Client: The target is acylphosphatase from Mobilitalea sibirica: MILMKFLKKMRNEYVKYQVKNIRYPEFTSGCILRKKYVFSGRVQHVGFRKEVYLIAQKIGLTGWIQNRTDGKVEAQIQGEKSKIEFLIRYMKSLKRIRITNLEEKDITILNQDNDFTII

The starting nanobody, numbered sequentially along its chain, is: QVQLVETGGGSVQAGDSLTLSCAASERLSSIYIVGWYRQVPGKEREPVAALLWIVRATNYADSVEGRFTISRDNAKNTMYLRMSSLKPEDTAVYYCAAKNVEAPGFDLIYWGQGTQVTVSS

A model of the two together, with the target as the first chain:
């Protein structure tokens, strides 16, 4: 139904508004980590990737995020530990998004990872 | 449950203006997308205009852009559709709608009962 496409544009505006108004804590300087995440639940078609992308851009996290064909969302996120932990906590706090399971794995950092992308 | 009541429909001549109002039974908070849809008998309901309440961001169907303006009055808990340069093709039943962007389930939309707009040549 074309109605959902029309509403999707407005949802993206809401996501931009939310991210613009995030009050960030003072982040603790620390080790650069890279983590692999697999998110399960109501995580596709809810603005999840857009919200992660915008936050990562704003606080300087690098990596990527993509929808999987099995309905899950997969990401690799690199940066300071406190920033990664904030991002995950923030995403868990959203009512629009429902994370029913979260797989987390430490992985090797990439020395030349300079941006965050939606695949 | 949000109840929506449309008013302001009627019959007008091509080129005229008409403003529709939609009052909500509950305070529309920062988390609502509100909008107007229209339906011609025998056809699917189509979007006309939408507004994200908090930032007043808007979206319009191509067929009405430049002619229609969606707005809201937060104090009166009411949204409006100002329709100018009306054409016979704008004849339809107009419905207001509201959707809570934080509610589970993306398909839950509250609808008004509809108001008829008829534009004569």

Consultant: All structures and binding changes here are computational predictions, not experimental observations.

Client: What does V55A/A103R do to the nanobody?

Consultant: Predicted affinity holds about level, so the start remains the reference, the design to build on. In CDR2, the shorter A55 almost loses touch with target Y17. In CDR3, neither alanine nor arginine at 103 makes a lasting contact.

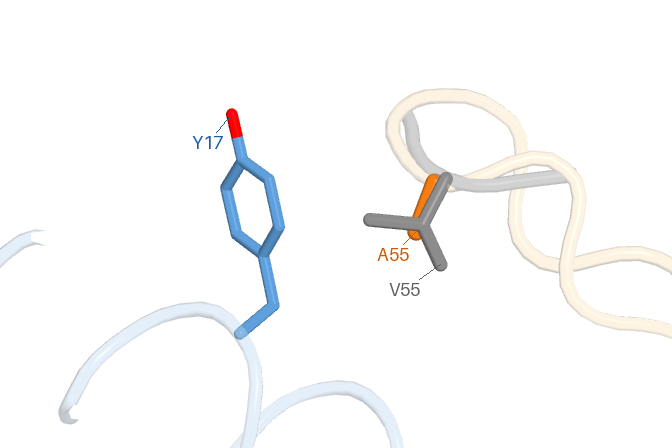
V55A beside target Y17, with the old side chain gray, the new one orange and target residues blue. These views use one predicted model apiece and draw its polar contacts as dashes; the discussion ignores those that don't recur across predictions.

Client: What about V101I/F106I in CDR3?

Consultant: The prediction is about even, and the reference stays. The larger I101 adds target R11 to its contact with Y14, while binder position 106 trades target R11 and R96 for the hydrophobic L3 and M4.

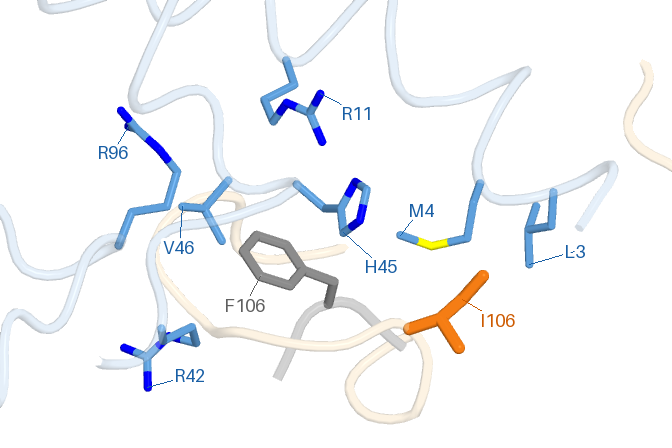
F106I with target L3, M4, R11, R96 and nearby residues.

Client: And L52K/F106W?

Consultant: Predicted affinity falls sharply. In the reference, binder L52 lies against target E13 and Y14, and binder F106 against target R11 and R96. The new design cannot be placed reliably on the target, so its contacts offer no explanation.

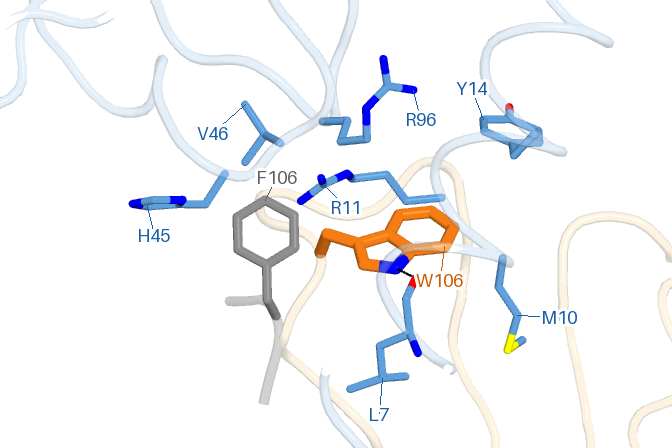
F106W with target residues including R11, Y14 and R96.

Client: How does I31M/A57W fare?

Consultant: It comes out behind in the prediction. M31 in CDR1 sits more fully against target Y14, and W57 in CDR2 covers target K9 and M10 as well as E13. However, binder A50 loses target M10 and binder L52 loses target E13, so the added bulk may displace its neighbors.

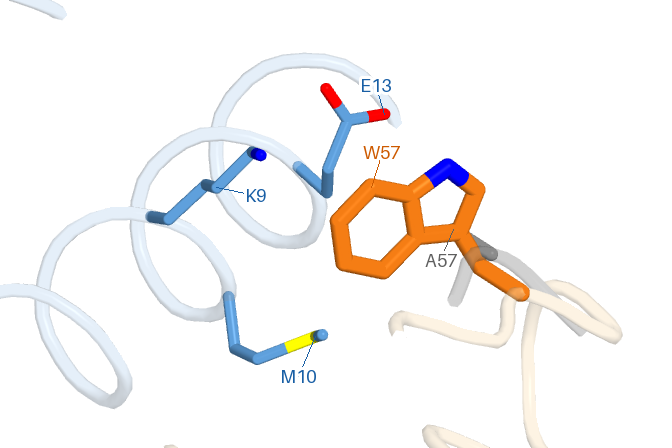
A57W with target K9, M10 and E13.

Client: What happens with I33V/V101I?

Consultant: Predicted affinity is essentially unchanged, and neither mutation is kept. The smaller V33 in CDR1 still meets target M10. I101 extends from target Y14 to M10 and R11, while binder A50 loses its contact with that methionine.

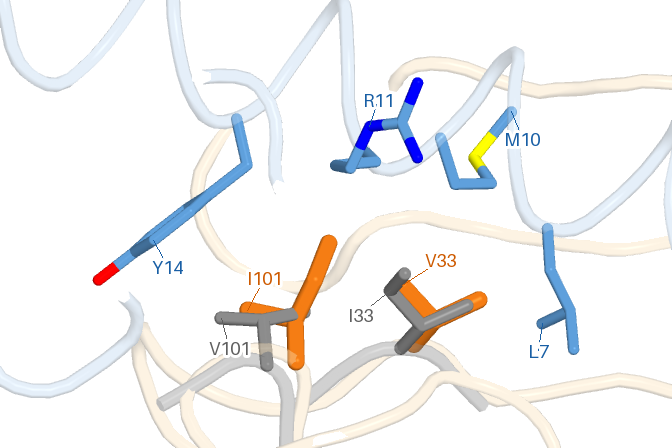
I33V/V101I with target L7, M10, R11 and Y14.

Client: And A50V/V55A/K99H?

Consultant: Predicted affinity rises, making this the reference. V50 in CDR2 keeps target F6 and M10, perhaps filling that hydrophobic space better than alanine. A55 only grazes target Y17, and H99, like the lysine before it, only grazes target L7. Hydrogen bonds appear from the binder's T58 backbone to target K9, and from binder N59 to the target's F6 backbone. No single mutation can be credited.

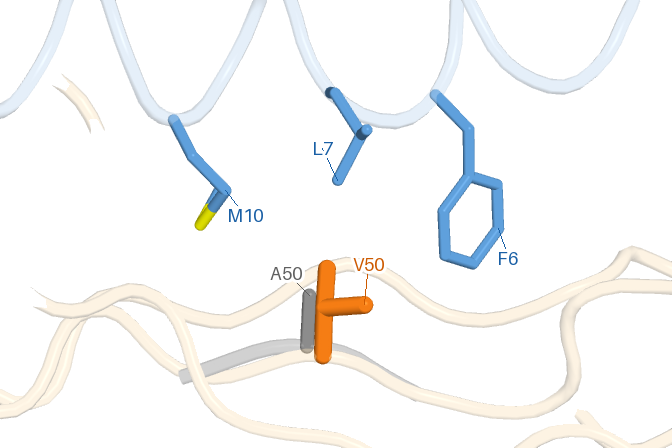
A50V with target F6, L7 and M10.

Client: What does A57P/V101A do from there?

Consultant: That design comes out behind in the prediction. Proline loosens position 57's contact with target E13, and A101 keeps target Y14 but loses R11. Both new hydrogen bonds disappear, possibly because proline constrains the neighboring backbone.

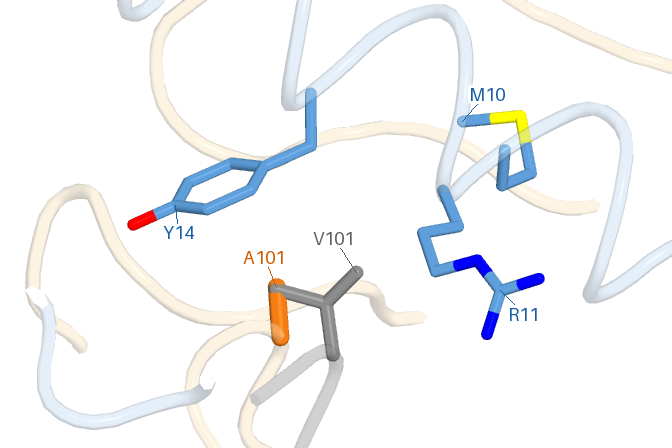
V101A with target M10, R11 and Y14.

Client: How about L51Y/E102T?

Consultant: It roughly ties in the prediction, so the reference stands. Either side chain at 51 merely brushes target M10. T102 gives up glutamate's hydrogen bond to target Y14 but rests against both Y14 and R96, which may compensate.

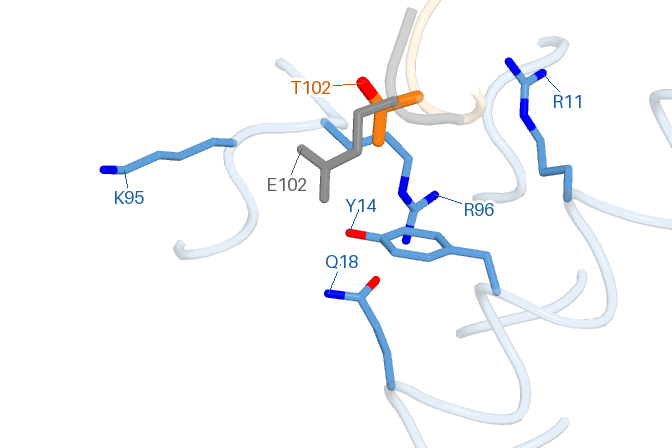
E102T with target R11, Y14, Q18, K95 and R96.

Client: And N59V/V101M?

Consultant: Predicted affinity falls. V59 adds target M10 to F6 and K9, but cannot make asparagine's hydrogen bond to the F6 backbone. M101 meets target R11 and Y14 as valine does, while binder F106 loses target M4.

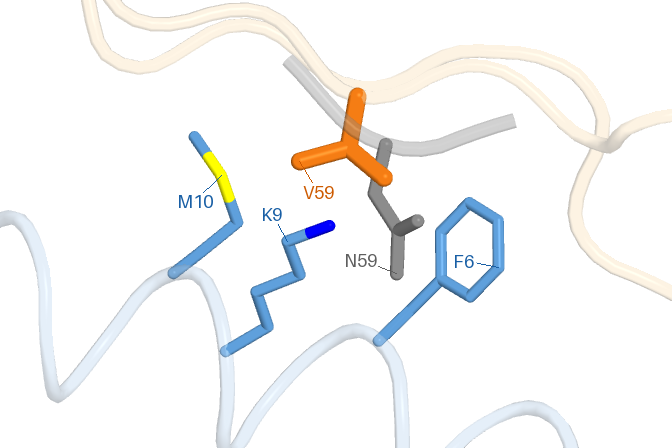
N59V with target F6, K9 and M10.

Client: What about I54V/N59V?

Consultant: This pair comes out ahead in the prediction and becomes the reference. V59 makes the same trade of a hydrogen bond for hydrophobic contact, and V54 in CDR2 touches target Y14 as well as Y17. Since both designs carry N59V, the difference lies with its partners: I54V may help, V101M may hurt, or both.

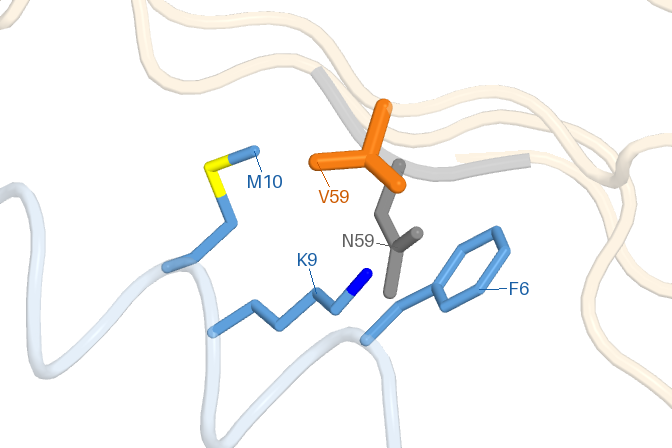
N59V among target F6, K9 and M10.

Client: How does A103H/G105Y fare?

Consultant: Predicted affinity rises, and both CDR3 mutations join the reference. Glycine at 105 scarcely reaches the target's loop residues R42 and V46, whereas tyrosine lies against both. An aromatic ring suits arginine's flat end and valine's methyl groups. H103 has no stable contact, so Y105 is the likelier contributor, though its effect is not isolated.

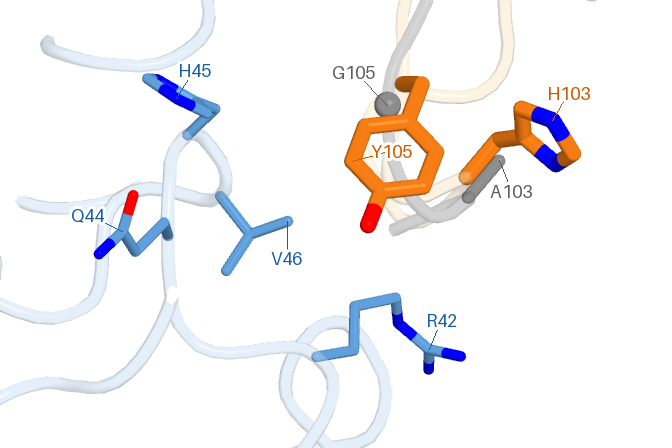
A103H/G105Y with target R42, Q44, H45 and V46.

Client: What happens with V101I/Y105F?

Consultant: There is a large fall in predicted affinity. I101 retains target R11 and Y14, while F105 keeps target R42 but loses V46. Binder A55, V59 and H99 also lose contacts. V101I appears in earlier neutral designs, which suggests that tyrosine's hydroxyl matters, although isoleucine could fit this reference differently.

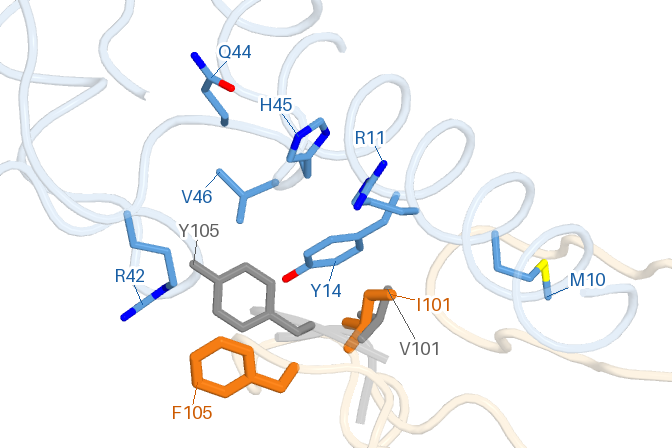
V101I/Y105F with target residues including R11, Y14, R42 and V46.

Client: And V101I/F106M?

Consultant: It comes out far behind in the prediction. Position 101 again keeps its partners. In this reference, binder F106 spans target M4, L7, K8 and R11, but methionine reaches only M4 and L7. Binder Y105 also loses target V46, so the ring at 106 may help position its neighbor.

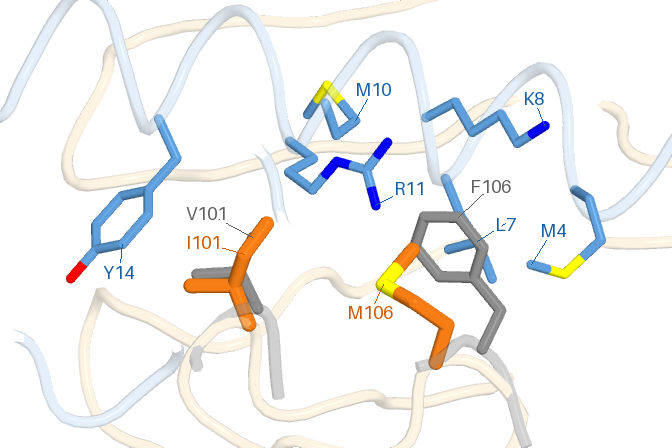
V101I/F106M with target M4, L7, K8, M10, R11 and Y14.

Client: What does I33V/V50W do?

Consultant: Predicted affinity falls. W50 adds target L3 and L7 to F6 and M10, but V33 loses target L7. Binder L52 also loses target M10, and binder W111 loses target L3. Tryptophan may crowd a space that valine already fills adequately.

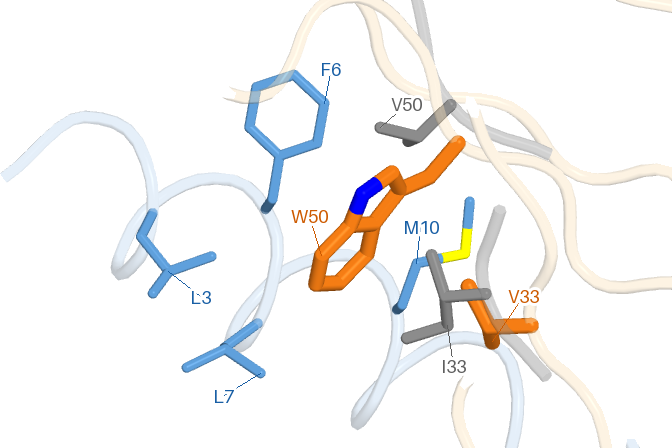
I33V/V50W with target L3, F6, L7 and M10.

Client: How about P104R/Y105I/I109V?

Consultant: The prediction puts it far behind. R104 meets target R42 as proline does, but I105 leaves target R42 and V46 for L7. The shorter V109 loses target L7 and finds no steady replacement. Losing the ring against the target loop plausibly contributes.

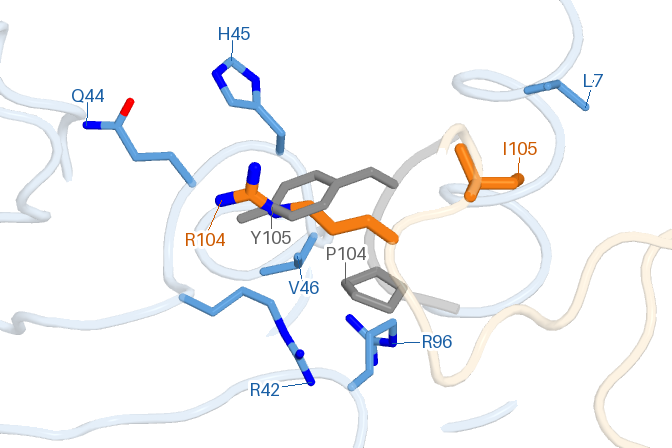
P104R/Y105I with target residues including L7, R42 and V46.

Client: And L51Y/V54A/F106Y?

Consultant: Predicted affinity falls steeply. Position 51 still hardly touches target M10, and A54 keeps target Y14 and Y17. Y106, however, retains only target R11, losing M4, L7 and K8, and binder Y105 loses target R42. The added hydroxyl may suit that largely nonpolar patch poorly, though the other mutations could share the cost.

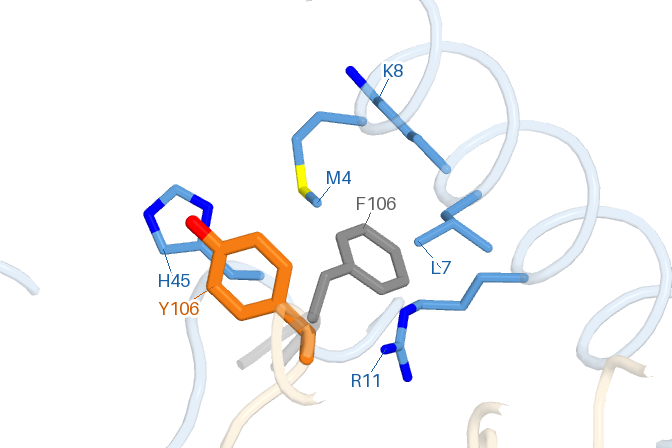
F106Y with target M4, L7, K8, R11 and H45.

Client: Which design is best overall?

Consultant: The one carrying A50V/I54V/V55A/N59V/K99H/A103H/G105Y comes out far ahead of the start in the prediction, with a confidently modelled interface. Its sequence is: QVQLVETGGGSVQAGDSLTLSCAASERLSSIYIVGWYRQVPGKEREPVAVLLWVARATVYADSVEGRFTISRDNAKNTMYLRMSSLKPEDTAVYYCAAHNVEHPYFDLIYWGQGTQVTVSS

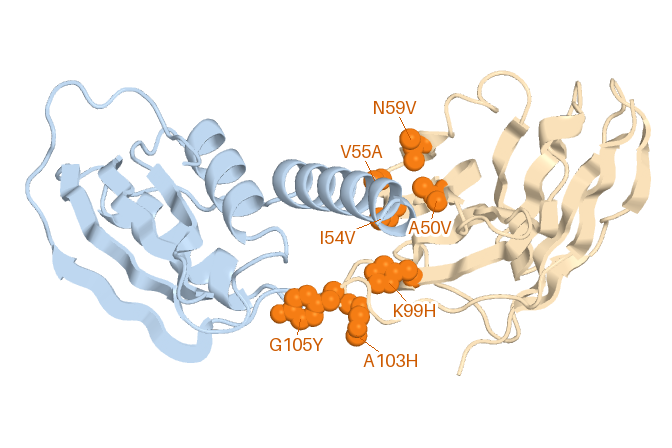
The final complex, with the target pale blue, the binder pale orange and side chains that differ from the start as orange spheres.

Client: So what does this target want from a binder?

Consultant: The predictions favor closely fitted hydrophobic coverage of the target's helical face. Binder I33, V50, L52 and V59 supply modest aliphatic side chains around target F6, L7 and M10, and binder V54 meets target Y14 and Y17. Framework Y37, P47 and W111 cover the end around target I2 and L3.

In CDR3, they favor tyrosine at 105 against target R42 and V46, phenylalanine at 106 across target M4, L7, K8 and R11, and valine at 101. Binder E102 hydrogen-bonds to target Y14, Q18 and the R96 backbone, though a design with threonine there holds level.

They disfavor designs with tryptophan at 50 or 57, proline at 57, or alanine or methionine at 101, and especially those that disturb the Y105 and F106 pair. These lessons come from combined mutations, so each is an inference. Touching more of the target is not enough: a larger side chain should also leave its neighbors' contacts intact.